# Mutating a minibinder against a DUF4189 protein

The binder covers a patch where exposed strands, bearing a tryptophan and a phenylalanine, meet a proline-rich loop. This surface belongs to a DUF4189 domain-containing protein from Gammaproteobacteria, and the 67-residue minibinder meets it mainly with its first helix and first strand. All structures and outcomes here are computed, and none is measured.

Target sequence: MKYILTASLAMLFAVGNARAENGCPPGQLPSMANGAITSCTPAPAGYYQQQAPQSQPSGKWITTWGAIAMGSIDATTNYGVTTGKLSKAEAEADALRRCSVHGEKDCQIALSYHNQCAAIVEPHTNGLPLDAGRVSFAHAVSIPEAMKIAQADCRKVNAATPEVDCKVIYKACTEQMFEKF

Starting binder: DDEELAYKAGEAFKKEYAAQGIDLTLQEFYYNPDTKRFGVLASFIDKKTGKELSTFRRYAEDDPVFR

Backbone model:
């Protein structure tokens, strides 16, 4: 029984070499058709440059939340808006607090969003808010996109008033914050 | 100034991917004081599969993208 050492080498075949990412060899990216890989190509420079580094991170980006609440007092609409909050619940609570600042009792969350931009669009006629008009809210990756979505919705839901002027009354972003360690 | 580099690198990384219609979420910043190199870990949602994918970009302090 002098040669028990030969069994140890058979179990060390390159497991890392068998780990094909996305169904391709390491360092390559799949091209797909009909849910099947048709070819593999070298990843662009820097794609896998630093895989799961064991070095400590020097900082992180934190998700931030914004919210919009809407309510009224004496038939006057009021909005509570906030950005830069560290949780959805905190953003919503702050928006509701700001919305109810004049004693508004019917404040409700209209929109909650993170790491994006938002817009409020009001229907107006002759420079005044449309009586019984519907306010539109949207969020998107940019202010122009959020405005576009909200303005299109405002024209649609207020279409009974063909002269409606859908006015952007609020636009803002809630962006990630950097925290240095 | 690590914080200034992090903001510049993060903006450059998001801009590169935004040109491809991809919205990056920035995750972690790495700085090597010995080499003066730094890196940004980010993620995005692959619109075809709905899966979150990670991506990493390295920069040097004198990289032209910071000018």
């Amino acid at each position: 029984m002098k040669y028990i050492l030969t069994a140890s080498l058979a179990m060390l075949f390159a497991v890392g070499n068998a780990r094909a990412e996305n169904g391709c060899p390491p360092g390559q990216l799949p091209s797909m058709a009909n849910g099947a890989i048709t070819s593999c190509t070298p990843a662009p420079a820097g794609y896998y440059q630093q895989q799961a580094p064991q070095s400590q991170p020097s900082g992180k980006w934190i998700t931030t939340w914004g919210a919009i609440a809407m309510g009224s007092i004496d038939a006057t609409t009021n909005y509570g808006v906030t950005t830069g909050k560290l949780s959805k619940a905190e953003a919503e609570a702050d928006a509701l607090r700001r919305c109810s600042v004049h004693g508004e009792k019917d404040c409700q969350i209209a929109l909650s969003y993170h790491n994006q931009c938002a817009a409020i669009v009001e229907p107006h006629t002759n420079g005044l808010p449309l009586d019984a008009g519907r306010v539109s809210f949207a969020h998107a990756v940019s202010i122009p996109e959020a405005m576009k979505i909200a303005q299109a919705d405002c024209r649609k839901v207020n279409a009974a008033t063909p002269e409606v002027d859908c006015k952007v009354i609020y636009k803002a972003c809630t962006e990630q914050m950097f925290e240095k360690f | 100034d690590d914080e200034e580099l992090a903001y510049k690198a993060g903006e450059a990384f998001k801009k590169e991917y935004a040109a491809q219609g991809i919205d990056l979420t920035l995750q972690e910043f790495y700085y090597n004081p010995d080499t003066k190199r730094f890196g940004v870990l980010a993620s995005f949602i692959d619109k075809k599969t709905g899966k979150e994918l990670s991506t990493f970009r390295r920069y040097a302090e004198d990289d032209p993208v910071f000018r």

Each variant is made from the running best, initially the starting binder.

## p.Leu26Ile/p.Tyr30Val

In the binder's first strand, Leu26 rests on target Trp61 and hydrogen-bonds through its backbone to target Gln176, while Tyr30 lies along target Pro53, Ser55, Gln56 and Pro57. All told, this variant is predicted to bind far more weakly. No reliable placement emerges. Valine may cover too little of the loop, but either mutation could be responsible.

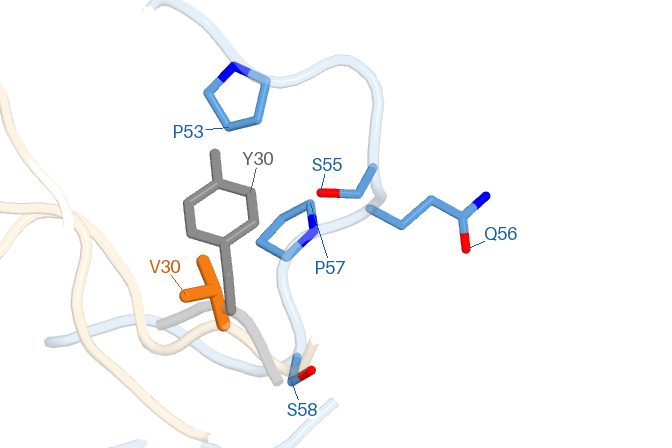
p.Tyr30Val overlaid on the earlier pose near target Pro53 and Ser55 to Ser58, with the old side chain gray, the new orange and target residues blue. The close-ups each come from a single predicted structure, whose polar contacts are dashed; the text goes by what most predictions agree on, which may be fewer bonds.

## p.Glu28Ile

Glu28, in the same strand, leans against target Pro57. Next to the running best, this variant is predicted to bind far worse. Its position becomes uncertain, perhaps because a branched, nonpolar side chain suits this site less than flexible, acidic glutamate.

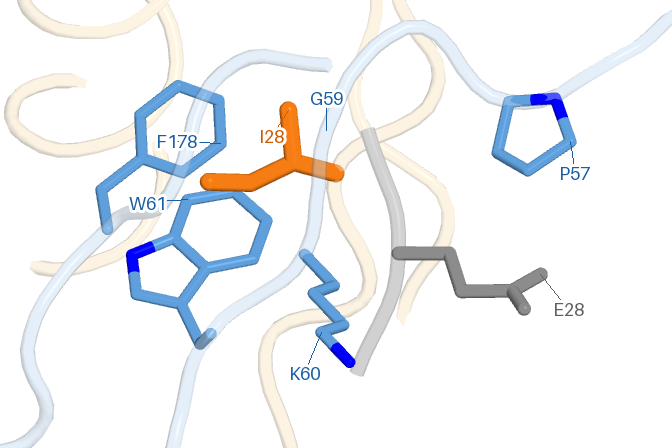
p.Glu28Ile overlaid on the earlier pose near target Pro57, Lys60 and Trp61.

## p.Leu26Met/p.Phe56Tyr

Leu26 contacts target Trp61 and Gln176; Phe56, in the binder's third strand, grazes target Tyr47. The pair seems to diminish predicted affinity sharply. The binder finds no dependable position. Methionine may fit Trp61 less snugly, though its effect cannot be separated from that of tyrosine's added hydroxyl.

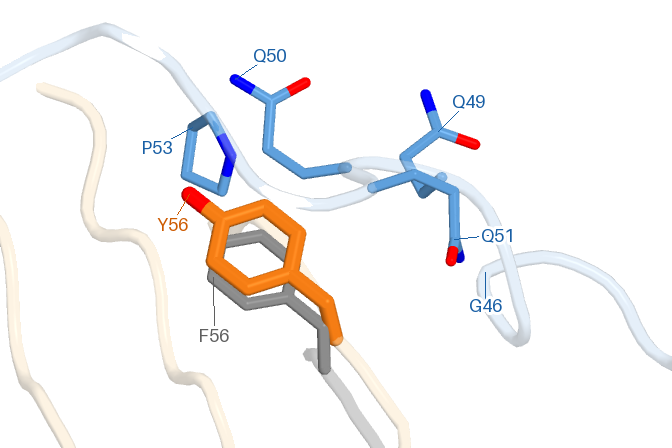
p.Phe56Tyr overlaid on the earlier pose near target Gln49, Gln50 and Pro53.

## p.Phe29Glu

Phe29, in the first strand, pairs its backbone with target Ser58 and Gly59 and sets its ring against target Trp61 and Phe178. With p.Phe29Glu, the binder is expected to grip far worse. No convincing complex forms, plausibly because a charge replaces a ring in an aromatic cluster.

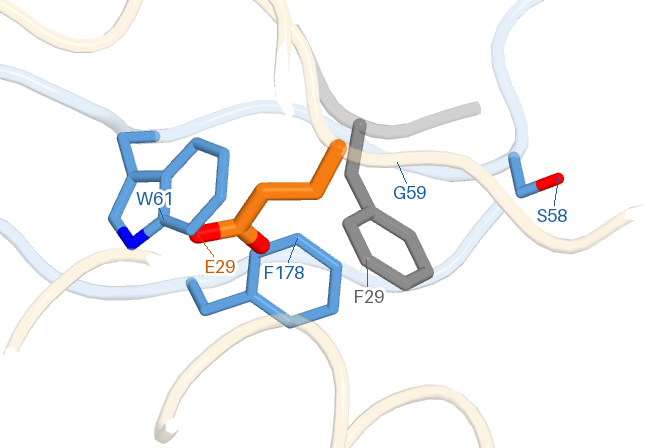
p.Phe29Glu overlaid on the earlier pose near target Trp61 and Phe178.

## p.Phe29Val

The same ring, nestled against target Trp61 and Phe178, now becomes a small hydrophobic group. All told, this variant is predicted to bind far more weakly. Its placement is unreliable. Valine is nonpolar and favors strands, so the site probably also needs phenylalanine's size or flat face.

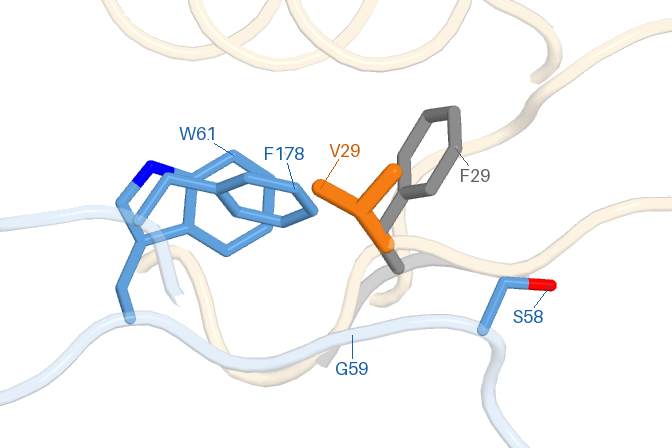
p.Phe29Val overlaid on the earlier pose near target Trp61 and Phe178.

## p.Glu28Arg

This mutation reverses the charge of binder Glu28, beside target Pro57. Next to the running best, the variant is predicted to bind far worse, with no settled position. Both arginine and isoleucine remove the acid, which may matter, although the proline contact does not explain why.

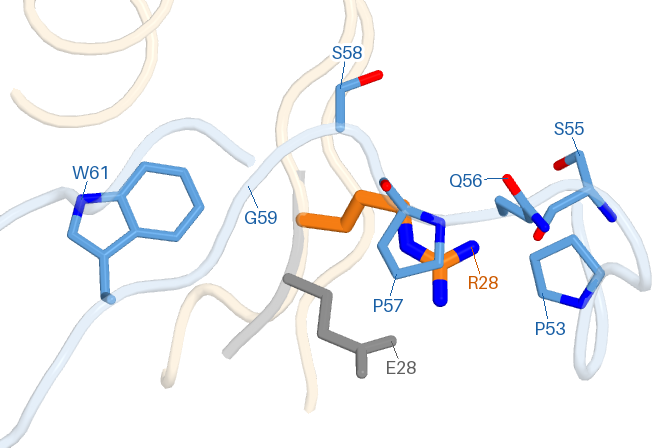
p.Glu28Arg overlaid on the earlier pose near target Pro57, Gly59 and Trp61.

## p.Leu26Gln/p.Val40Arg

Leu26 and second-strand Val40 both touch target Trp61. These mutations seem to diminish predicted affinity greatly. The complex is no longer well defined. Polar groups probably make poor partners for the indole ring here, though neither mutation is tested alone.

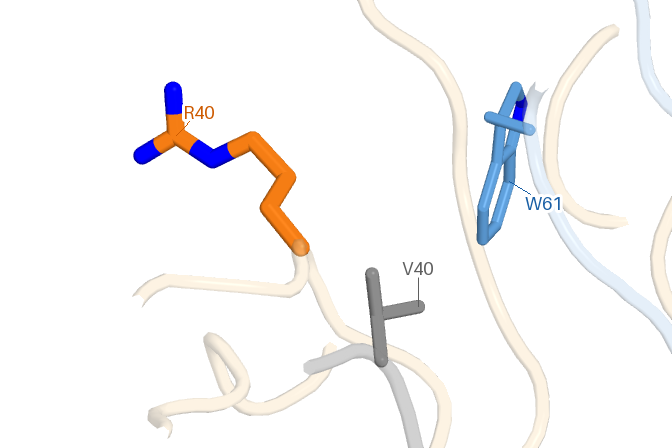
p.Val40Arg overlaid on the earlier pose near target Trp61.

## p.Lys47Pro

Lys47 sits in a binder loop without lasting target contact. With p.Lys47Pro, the binder is predicted to grip better, and this becomes the running best. The binder shifts, yet proline makes no steady contact either. Contacts do not explain the gain; a stiffer loop is one possibility.

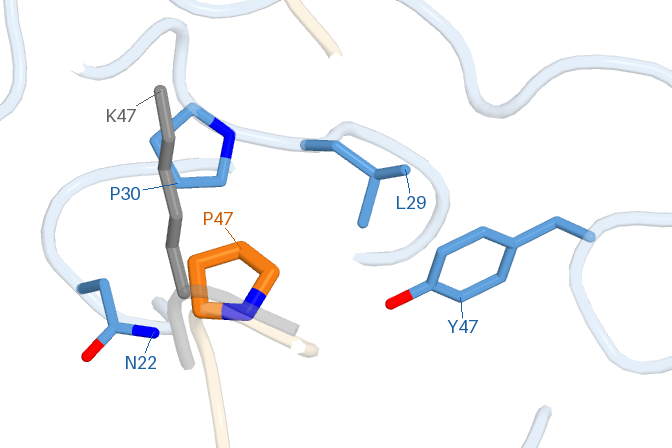
p.Lys47Pro near target Asn22, Leu29, Pro30 and Tyr47, with the old binder overlaid on the new pose.

## p.Gln27Trp/p.Leu41Asp

First-strand Gln27 pairs backbones with target Trp61, while second-strand Leu41 has no regular target partner. All told, this variant is predicted to bind far more weakly. It cannot be placed with confidence. Tryptophan might disturb the pairing, or aspartate, a poor strand former, might weaken the binder's sheet.

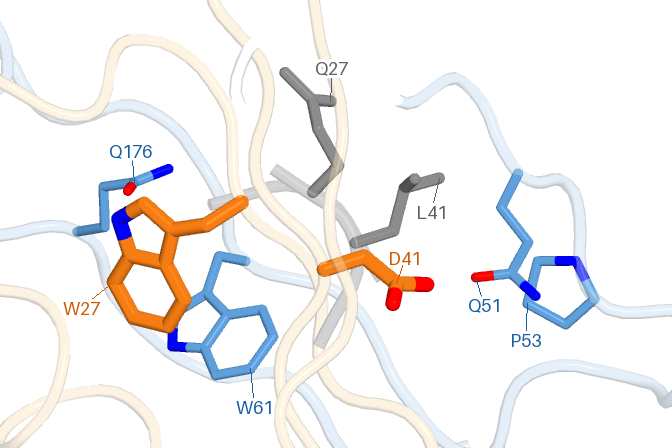
p.Gln27Trp/p.Leu41Asp overlaid on the earlier pose near target Gln51, Pro53, Trp61 and Gln176.

## p.Arg57Ile

Arg57, in the binder's third strand, makes no persistent target contact. Next to the running best, this variant is predicted to bind far worse. The binder docks differently, with isoleucine also unengaged, so local contacts leave the loss unexplained.

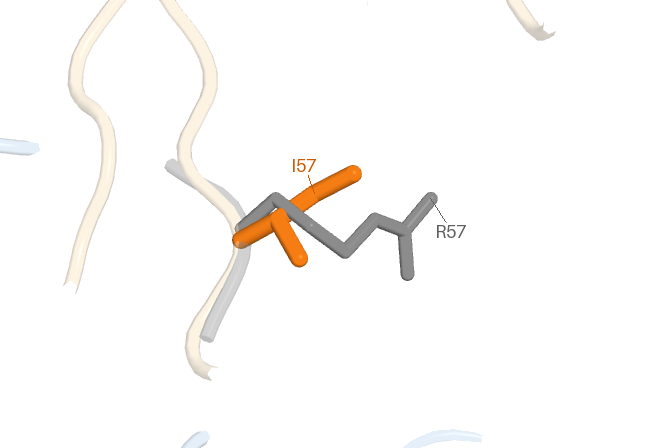
p.Arg57Ile with the old binder overlaid on the new pose and no target residue close enough to draw.

## p.Gln20Arg/p.Gln27Lys

Gln20, in the binder's first helix, lacks a steady partner; Gln27 bonds to the backbone of target Trp61. Together the mutations seem to enhance predicted affinity, and both are carried forward. The binder shifts and Lys27 preserves the pairing. Arg20 meets target Leu29 and Ser31, pairs backbones with target Met32 and hydrogen-bonds to target Thr41. This added foothold may help, but neither mutation can take sole credit.

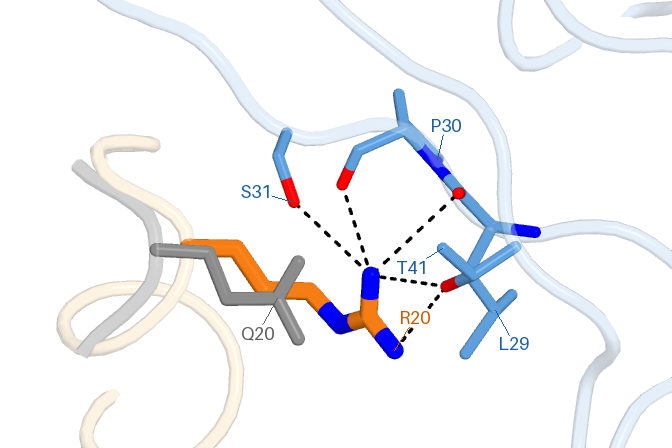
p.Gln20Arg near target Leu29, Ser31 and Thr41, with the old binder overlaid on the new pose.

## p.Lys27Leu

Binder Lys27 holds the backbone pairing with target Trp61. With p.Lys27Leu, the binder is expected to grip far worse, and its location becomes doubtful. Leucine could make the same backbone bonds, so the side chain evidently matters. A preference for long, polar residues would fit glutamine, lysine, leucine and the earlier tryptophan variant.

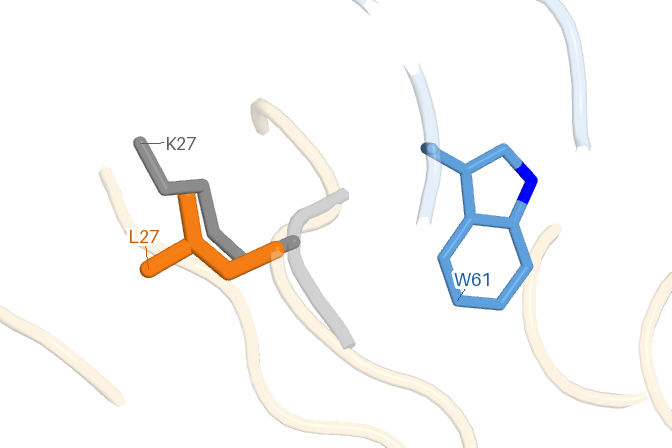
p.Lys27Leu overlaid on the earlier pose near target Trp61.

## p.Glu16Asp/p.Phe56Met

Glu16, in the first helix, has no stable target contact, while Phe56 now lies against target Gln49, Ala52 and Pro53. All told, this variant is predicted to bind far more weakly. It adopts another orientation, with neither new residue engaged. The loop may prefer phenylalanine's ring, or aspartate may destabilize the helix.

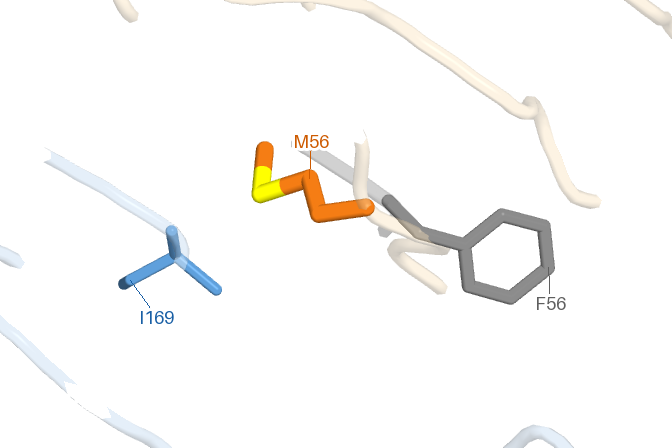
p.Phe56Met near target Ile169, with the old binder overlaid on the new pose.

## p.Arg58Glu

Third-strand Arg58 only brushes target Gly46, Tyr47 and Gln49. Next to the running best, this variant is predicted to bind far worse. No trustworthy arrangement appears. Such light contacts hardly explain the loss, though charge reversal could upset the binder's own structure.

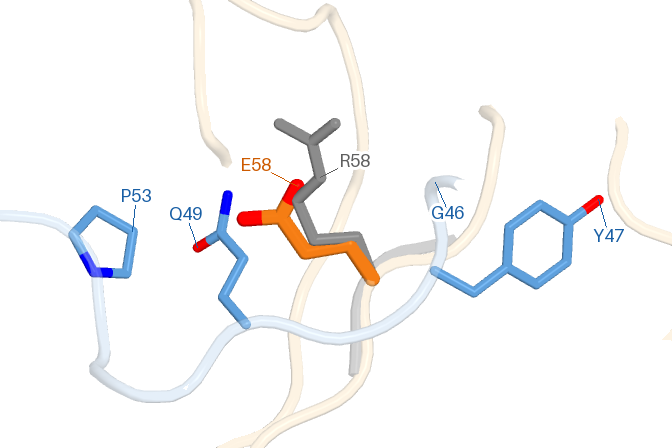
p.Arg58Glu overlaid on the earlier pose near target Gly46, Tyr47 and Gln49.

## p.Arg20Gly/p.Tyr31Ser

Binder Arg20 engages target Leu29, Ser31, Met32 and Thr41, and first-strand Tyr31 hydrogen-bonds through its backbone to target Ser58. The pair seems to diminish predicted affinity. Gly20 loses its hold, and binder Ser31 merely skims target Ser55, Gln56 and Ser58. As the binder shifts, its Asp2 loses a salt bridge to target Lys180 and its Phe56 leaves target Pro53. Either truncation could loosen the fit.

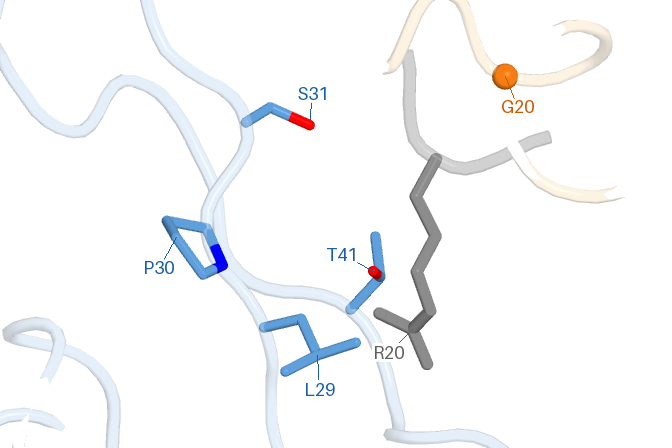
p.Arg20Gly near target Leu29, Ser31 and Thr41.

## p.Arg57Phe

In the current running best, Arg57 rests against target Tyr47. With p.Arg57Phe, the binder is predicted to grip far worse, and no clear docking position remains. As with isoleucine, a hydrophobic residue replaces the charge. Since the earlier loss arose without a steady contact here, arginine's role may be indirect.

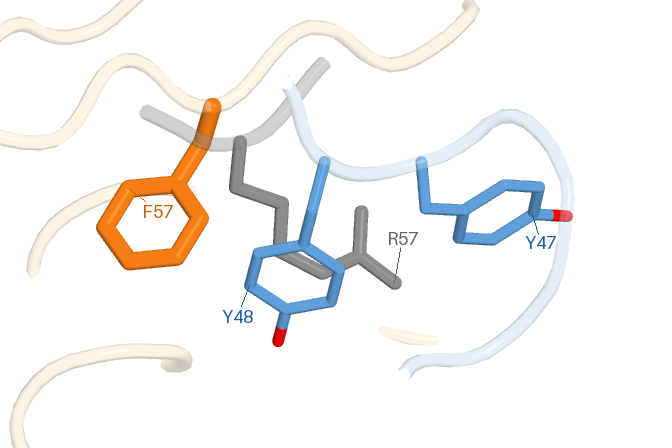
p.Arg57Phe overlaid on the earlier pose near target Tyr47 and Tyr48.

## p.Glu11Arg

Glu11 lies in the binder's first helix without a consistent target partner. All told, this variant is predicted to bind more strongly and becomes the running best. Arg11 forms a salt bridge with target Glu175, and binder Tyr7 gains contact with that same loop residue. The reversal probably turns a like-charge mismatch into an attraction.

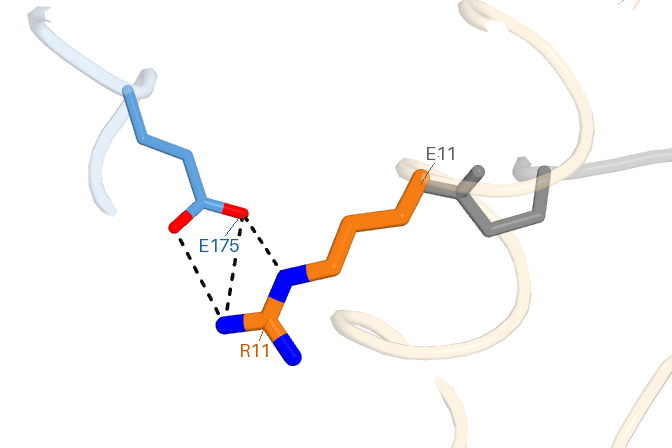
p.Glu11Arg near target Glu175.

## p.Asp23Arg

Asp23, in a binder loop, hydrogen-bonds to target Gln116 and touches target Val141. Next to the running best, this variant is predicted to bind far worse. Arg23 keeps only Val141, and the binder shifts. Binder Lys14 and Tyr17 gain hydrogen bonds to target Gln176 and Tyr47, respectively, and binder Asn32 reaches target Pro53. However, the Arg11 salt bridge disappears, as do binder Tyr7's contact with target Glu175 and binder Asp2's with target Lys180. The short acid probably helps keep the helix aligned.

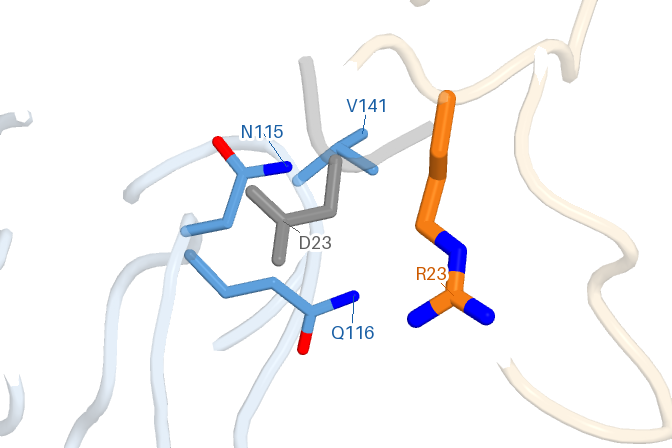
p.Asp23Arg near target Asn115, Gln116 and Val141.

## What this target wants from a binder

The overall best design is p.Glu11Arg/p.Gln20Arg/p.Gln27Lys/p.Lys47Pro. It is predicted to bind far better than the starting binder, with a confidently modelled interface.

Final binder: DDEELAYKAGRAFKKEYAARGIDLTLKEFYYNPDTKRFGVLASFIDPKTGKELSTFRRYAEDDPVFR

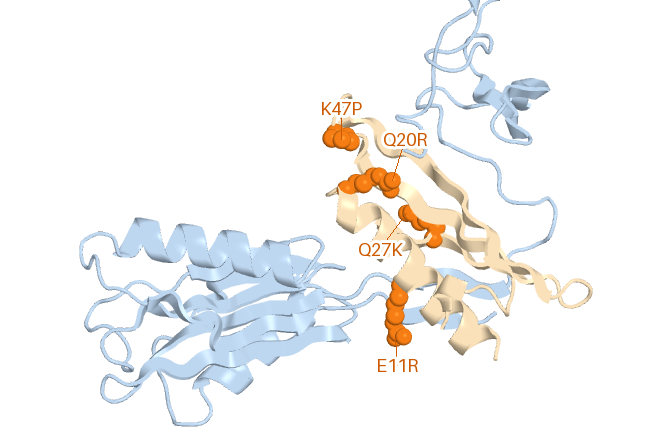
The whole final complex, with the target pale blue, the binder pale orange and side chains that differ from the start as orange spheres.

The predictions favor a binder strand that pairs with the target backbone at Ser58, Gly59 and Trp61. Binder Phe29 supplies a large aromatic ring against target Trp61 and Phe178, supported by Ala6 from the helix. Binder Leu26 and Val40 add hydrophobic cover for Trp61, while binder Tyr30 and Phe56 lay rings against the loop around target Pro53. These last four are changed only in paired mutations, so their individual requirements are less certain. Along the strand, the predictions also favor lysine or glutamine at binder position 27 and glutamate at 28.

Around this core, they favor matched polar partners: binder Arg11 with target Glu175, binder Asp2 with target Lys180, and binder Asp23 with target Gln116. Binder Pro47 and Arg20 belong to the favored design, although neither makes a steady contact in the final model.

The predictions argue against shrinking or charging binder Phe29, placing hydrophobic residues at binder positions 27, 28 or 57, and reversing the charges at 23, 28 or 58. Even a residue with little target contact can be costly to replace.